The target was a GCN5-related N-acetyl transferase from Bifidobacterium, a member of an enzyme family that transfers acetyl groups from acetyl-CoA. The site lay along a loop bearing both acidic and hydrophobic side chains, flanked by a helix, strands and a second loop.

Target sequence: MAVHLLAFDGNRAVATCRFYADPDHSDQPGRYVIARLAVLPDAQGRGIGSQLLADAERRIAHSGGTIAAVHSENDHYKFYERRGYQLTDELYDDGRHGWLIKALI

The starting binder was a 117-residue nanobody: DVQLVESGGGVVQPGGSLRLSCVASGYSLSILSMGWYRQAPGKEREKVAHIFLNGLALYADSAKGRFTISRDESKNTVYLQMNSLRPEDTAAYYCRALDSIEYKLYWGQGTLVTVSS

Predicted complex (target, then binder):
Amino acid sequence: MAVHLLAFDGNRAVATCRFYADPDHSDQPGRYVIARLAVLPDAQGRGIGSQLLADAERRIAHSGGTIAAVHSENDHYKFYERRGYQLTDELYDDGRHGWLIKALI
Amino acid sequence: DVQLVESGGGVVQPGGSLRLSCVASGYSLSILSMGWYRQAPGKEREKVAHIFLNGLALYADSAKGRFTISRDESKNTVYLQMNSLRPEDTAAYYCRALDSIEYKLYWGQGTLVTVSS
């Protein structure tokens, strides 16, 4: 079951993401995926994406989650790394895509 | 270019212990995320443990509670302490590094561990 989040600028939804327990990593209990993080182009560069990511992380931790995971293209690895995520060795397509994780708590 | 050299493998009785070492050269451990894999005869290579730059360690279910991954940046070395060894731990053990700057993966040559009664 996925939880969907929206971020607003006034009355306008400008960013979204969703999170769910990770069905593919049962050996890492408490691992959740944060997916589909997106910010409308005219709202980018204002820290909205990182605020929404942090809100997702807090909600995951409240639900007993201990690890947040994201699948990212390599031109966004730095965005997640600056926010406490670390690239795993689960890389695809010669490193163009990969999983990053962050320990919560 | 990163080079990884494993050592510490050998023959041990069930219940015994071994410590594997992986010495990295070319890059500092400050930018290398490191892990251990193993491959038993006739089986696919599988992840055993990984240690991230911030010190977080993750383990496969088969290793939890028995194996500990650690790092010593002063020696540019990552260790796998293996306790309570079982015959099914018999495998070639490989060090793997992820270069956090260029996002490249490297393998070591492997070190053989044999657990037999």

Residues are numbered sequentially along each chain, not by an antibody scheme. All structures and changes in binding were computed, and none was checked by measurement.

In the starting model, the binder's framework residues Tyr37 and Lys47 joined His50 of CDR2 and Arg96 and Leu105 of CDR3 around target Asp89. CDR2 also met target Gln86 and the strands, while CDR3 reached target Tyr77 and Leu87. This design was the first running best, and each mutant was built on the running best of its time.

Versus the running best, the mutant combining L53G, Y59F and L105V was predicted to bind far worse. In CDR2, Leu53 had made a backbone hydrogen bond to target Gln86 and Tyr59 had grazed target Asp27, while Leu105 had rested on target Asp89 and Leu91. The mutant had no reliable pose, and no single edit could be blamed.

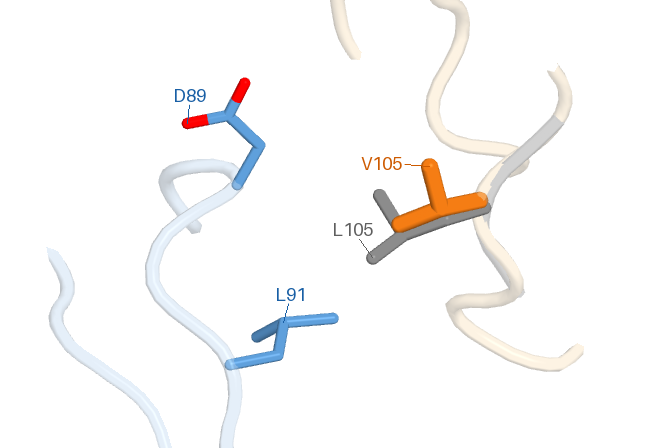
L105V is overlaid on the earlier design's pose, with the old side chain gray, the new one orange, and target Asp89 and Leu91 blue. In every panel, a dashed line is a polar contact in that particular model; the discussion ignores those that don't recur across predictions.

The binder was altered by N54D, and its modelled grip on the target loosened. Asn54 in CDR2 had lain against target Gln86, hydrogen bonding through both backbone and side chain. Aspartate has a similar shape but trades a hydrogen bond donor for a negative charge. That may have mattered, though no dependable pose showed how.

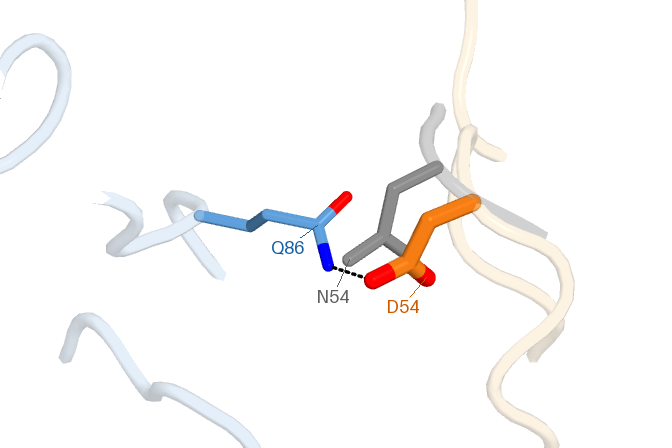
N54D is shown beside target Gln86.

The mutant with H50I, L56M and L58Q was set against the running best, and its predicted binding was inferior. These CDR2 edits changed His50 against target Asp89, Leu56 against target Ala103, and Leu58, which had only brushed target Gln28, Ile67 and Ile101. The new contacts were uncertain, leaving the cause unresolved.

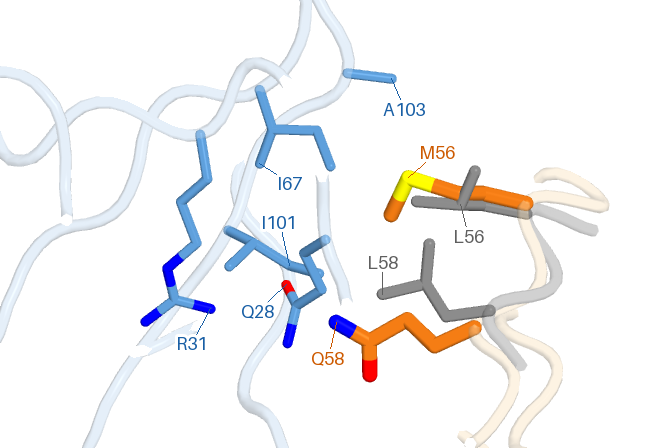
L56M and L58Q appear with target Gln28, Arg31, Ile67, Ile101 and Ala103.

Next F52W was examined, and computed binding was greatly diminished. Phe52 in CDR2 had nestled against target Gln86, Thr88 and Ile101. The larger tryptophan ring perhaps suited that surface less well, but the mutant could not be placed with confidence.

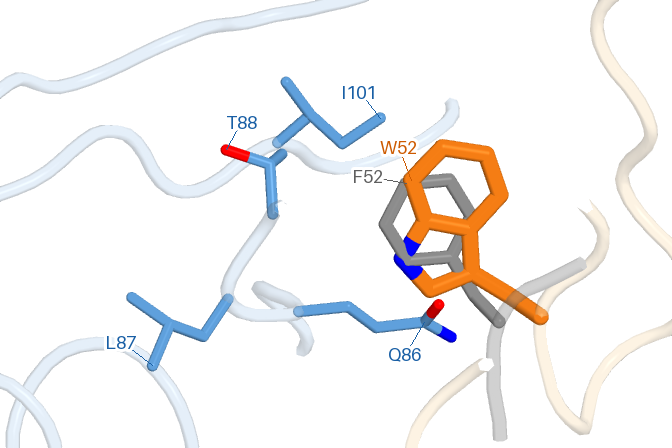
F52W is shown among target Gln86, Leu87, Thr88 and Ile101.

Consider N54D, L56W and Y103R together. Relative to the running best, predicted affinity was raised, and all three edits were carried forward. Where Leu56 had met only target Ala103, Trp56 also covered Ile67, Ile101 and Lys102, a largely hydrophobic strand surface suited to a broad ring. In CDR3, Arg103 kept the tyrosine's packing against target Tyr77 and Leu87 and added a salt bridge to Glu81 on the helix.

Asp54 retained a hydrogen bond to target Gln86 but lost the backbone bond and the packing. Since N54D alone had been unfavorable, the gain probably came from one or both of its companions, although neither was tested alone.

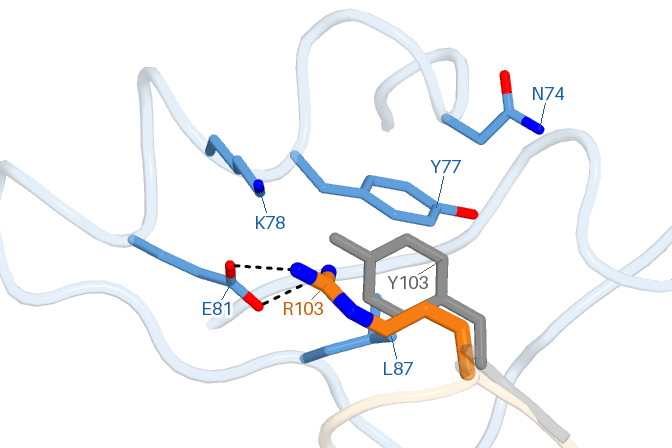
Y103R appears with target Asn74, Tyr77, Lys78, Glu81 and Leu87.

I'd call L105Q a heavy loser for predicted binding against the new running best. Leu105 had leaned on target Asp89 and Leu91. No trustworthy pose emerged, but a polar amide was plausibly a poor partner for the target's leucine.

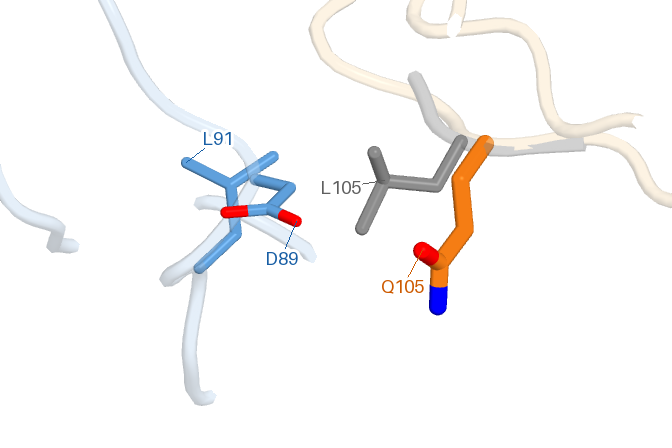
L105Q is shown beside target Asp89 and Leu91.

Versus the running best, the mutant carrying F52L, D54E and L105A was expected to bind far worse. It removed the aromatic ring beside target Gln86, Thr88 and Ile101, lengthened the acid bonded to Gln86, and shortened the side chain touching Asp89 and Leu91. With its placement unsettled, any of these could have been responsible.

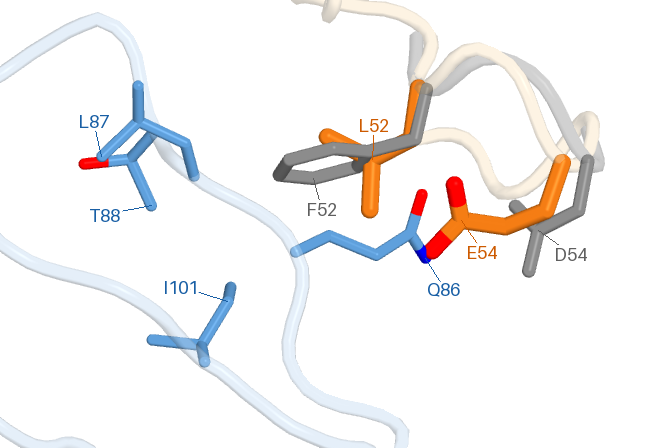
D54E and F52L are overlaid on the earlier pose near target Gln86, Leu87, Thr88 and Ile101.

The binder was again altered by F52W alone, now with Trp56 nearby, and its predicted grip loosened. Trp52 kept the phenylalanine's contacts with target Gln86, Thr88 and Ile101 and added a hydrogen bond to the Leu87 backbone. Elsewhere, however, binder Leu98 lost its packing against target Thr88. The bulkier ring may have shifted the interface, a reminder to check the neighbors before valuing a new bond.

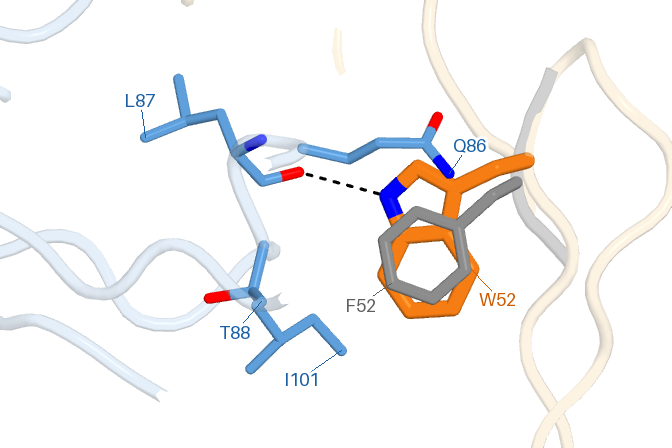
F52W appears with target Gln86, Leu87, Thr88 and Ile101.

The L105I mutant was set against the running best, and its computed binding was far inferior. Isoleucine touched target Asp89 and Leu91 just as leucine had, so the contacts did not explain the drop. Because these isomers differ in where they branch, the position seemed to need a particular shape as well as hydrophobicity.

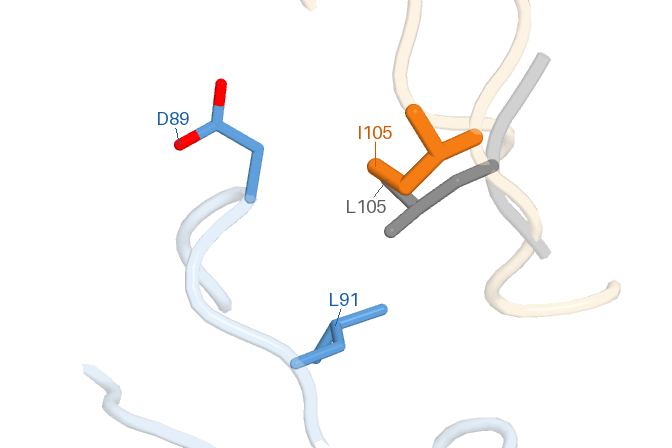
L105I is shown against target Asp89 and Leu91.

Here F52W, W56M and L105D were examined together, and predicted binding was sharply diminished. Besides enlarging the ring near target Thr88, they removed the tryptophan covering the target's strands and put an acid where Leu105 had met target Asp89. Lost packing and charge repulsion were plausible causes, with no firm pose to support either.

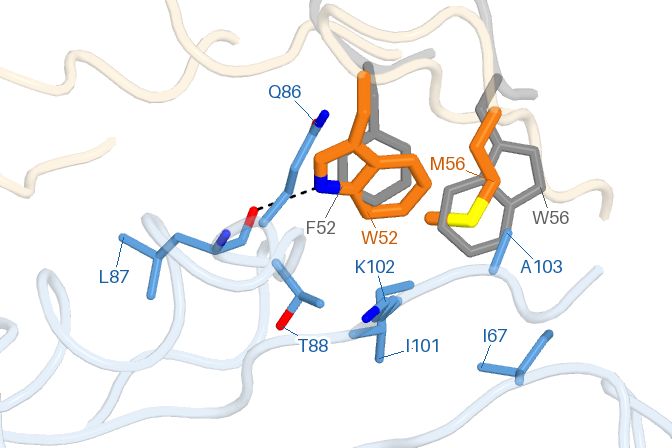
F52W and W56M appear with target Ile67, Gln86, Thr88, Ile101, Lys102 and Ala103.

Consider D54E on its own. Relative to the running best, modelled affinity was greatly lowered. Asp54 had hydrogen bonded to target Gln86, whereas the glutamate's contacts could not be established. The charge was unchanged, which pointed to the extra length or flexibility as the problem.

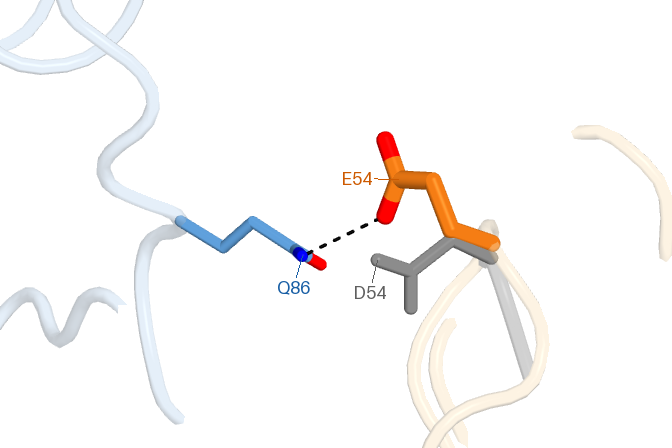
D54E is shown next to target Gln86.

I'd call the combination of F52L, L98V and L105N a loser for predicted binding, by a wide margin. Phe52, Leu98 and Leu105 had together lined the target loop from Gln86 to Leu91, with Leu98 of CDR3 against Leu87 and Thr88. Smaller or more polar replacements may have thinned that lining, although the bound arrangement remained unclear.

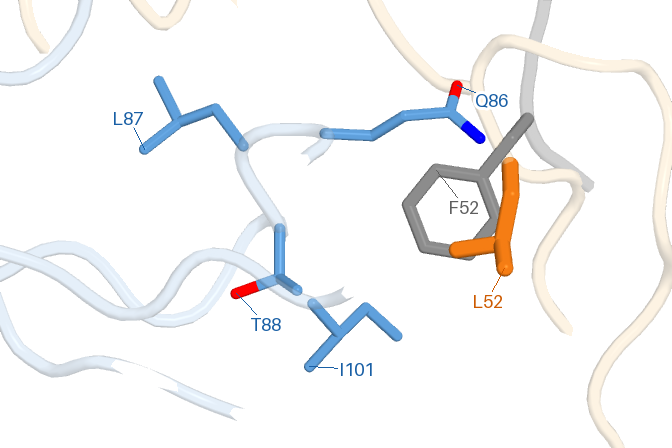
F52L is overlaid on the earlier pose beside target Gln86, Leu87, Thr88 and Ile101.

Versus the running best, the mutant with F52Y, R96N and L105W was computed to bind far worse. Arg96 had formed a salt bridge with target Asp89, which neutral asparagine could not reproduce. The other edits added a hydroxyl near target Thr88 and bulk near Leu91. No convincing pose was found, and the effects could not be separated.

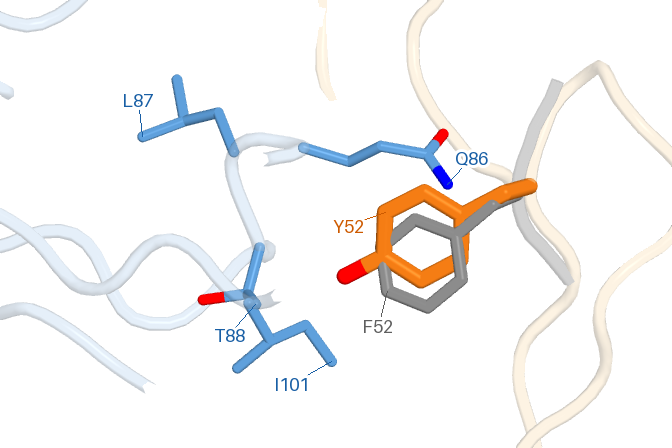
F52Y is laid onto the earlier pose among target Gln86, Leu87, Thr88 and Ile101.

The binder was altered by W56Q, R96H and L105V, and its expected grip loosened greatly. Trp56 had covered the target's strands, Arg96 had paired with target Asp89, and Leu105 had reached target Leu91. Each replacement was smaller, and histidine is usually uncharged, so several contacts may have suffered, though the model gave no secure placement.

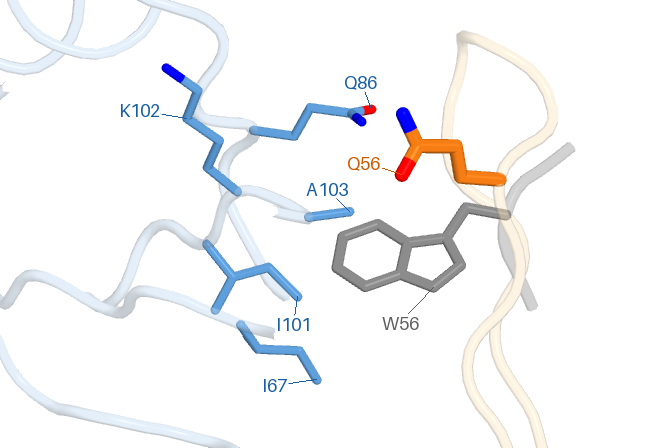
W56Q appears with target Ile67, Gln86, Ile101, Lys102 and Ala103.

The R103S mutant was set against the running best, and its predicted binding was far inferior. Arg103 had lain along target Tyr77 and Leu87 while pairing with Glu81. The new pose was uncertain, but a short, neutral serine probably gave up both the packing and the salt bridge.

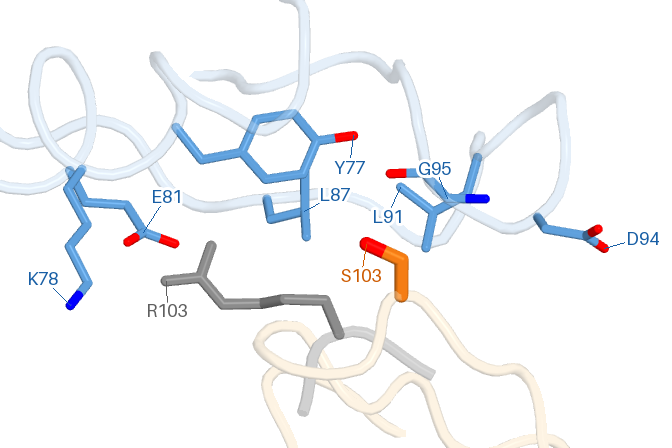
R103S is overlaid on the earlier pose near target Tyr77, Lys78, Glu81 and Leu87.

When H50Y, F52S and R103V were examined together, computed binding was severely diminished. The original side chains had met target Asp89, the surface around Thr88, and the helix, respectively. The mutant lacked a credible pose, and while the result agreed with a need for Phe52 and Arg103, it isolated neither.

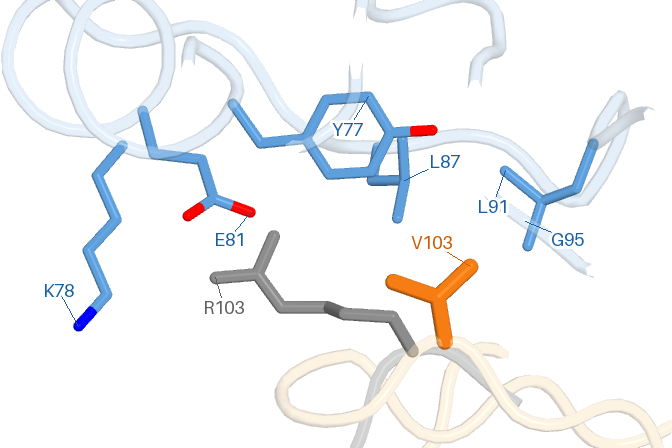
R103V is laid onto the earlier pose beside target Tyr77, Lys78, Glu81 and Leu87.

Consider L98Y. Relative to the running best, predicted affinity was lowered by a large margin. Leu98 had sat against target Leu87 and Thr88 in the middle of the site. A long, rigid tyrosine may have crowded that loop, but its position could not be modelled reliably.

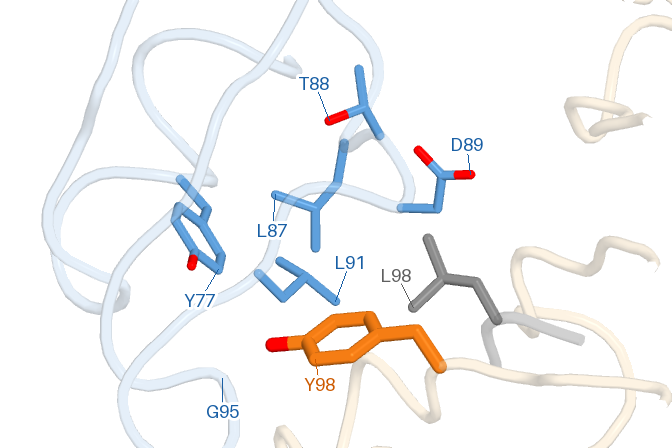
L98Y is shown with target Tyr77, Leu87, Thr88, Asp89 and Leu91.

I'd call S100Q a winner for predicted binding, and this mutant became the running best. Ser100 in CDR3 had made no lasting contact with the target, whereas Gln100 hydrogen bonded to the backbone of target Leu87. The longer side chain apparently spanned a gap that serine could not, with no established contact to sacrifice.

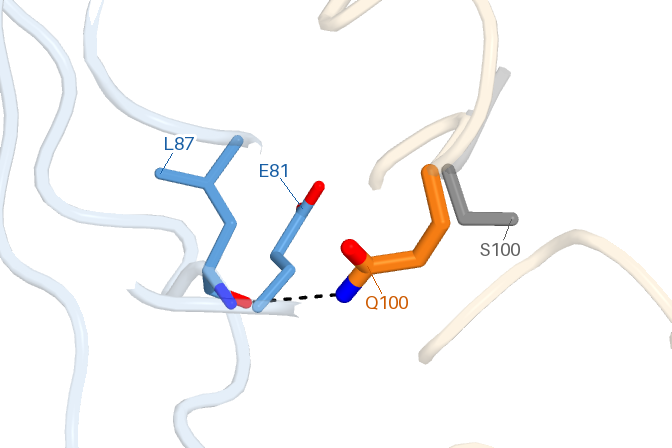
S100Q appears beside target Glu81 and Leu87.

Versus the running best, the mutant combining F52W, L53S and I101V was predicted to bind worse. Trp52 again kept the ring's packing and bonded to the backbone of target Leu87. Ser53 lost the leucine's faint touch on target Gln86, and binder position 101 in CDR3 had no persistent contact before or after. Earlier results made F52W the natural suspect, but these contacts did not settle the cause.

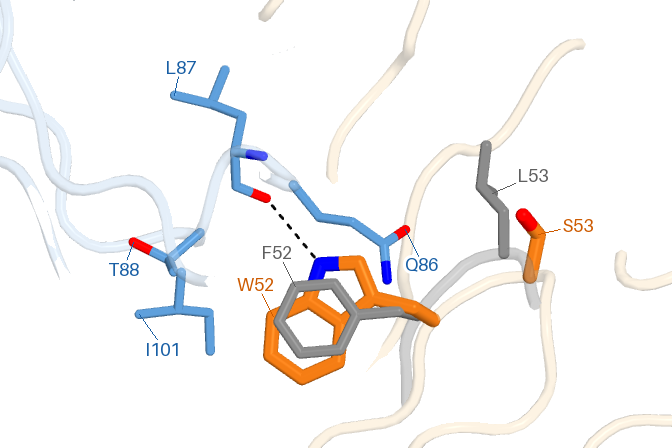
F52W and L53S are shown with target Gln86, Leu87, Thr88 and Ile101.

The best design overall carried N54D, L56W, S100Q and Y103R. It was predicted to bind far better than the start, with moderate confidence in its modelled interface.

Final sequence: DVQLVESGGGVVQPGGSLRLSCVASGYSLSILSMGWYRQAPGKEREKVAHIFLDGWALYADSAKGRFTISRDESKNTVYLQMNSLRPEDTAAYYCRALDQIERKLYWGQGTLVTVSS

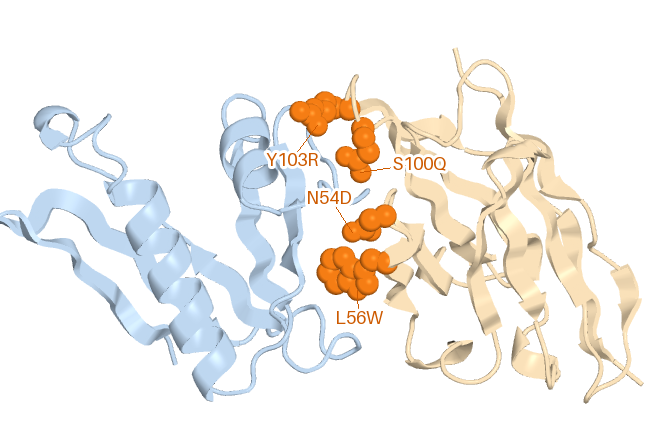
The whole final complex is shown with the target pale blue, the binder pale orange, and side chains that differ from the start as orange spheres.

The predictions favored a binder that surrounded the target's acidic loop with positive and polar groups. Binder Lys47 formed salt bridges with target Asp89 and Glu90, while binder Arg96, Tyr37 and His50 also engaged Asp89. None of these was edited alone, so their importance rested mainly on the modelled contacts.

Along the same loop, the predictions favored closely fitted hydrophobic side chains on the binder: phenylalanine at 52 and leucines at 98 and 105. Around that core they favored a broad aromatic at 56 for the target's strands, a long positive side chain at 103 for target Tyr77 and Glu81, and a glutamine at 100 to reach the backbone of target Leu87. Position 54 suited a short polar partner for target Gln86, with no evidence that aspartate improved on asparagine.

The edits to avoid, by these predictions, were tryptophan at 52, glutamate at 54, tyrosine at 98, serine at 103 and replacements for Leu105, even one as similar as isoleucine. The favored designs kept the core intact and added contacts around it.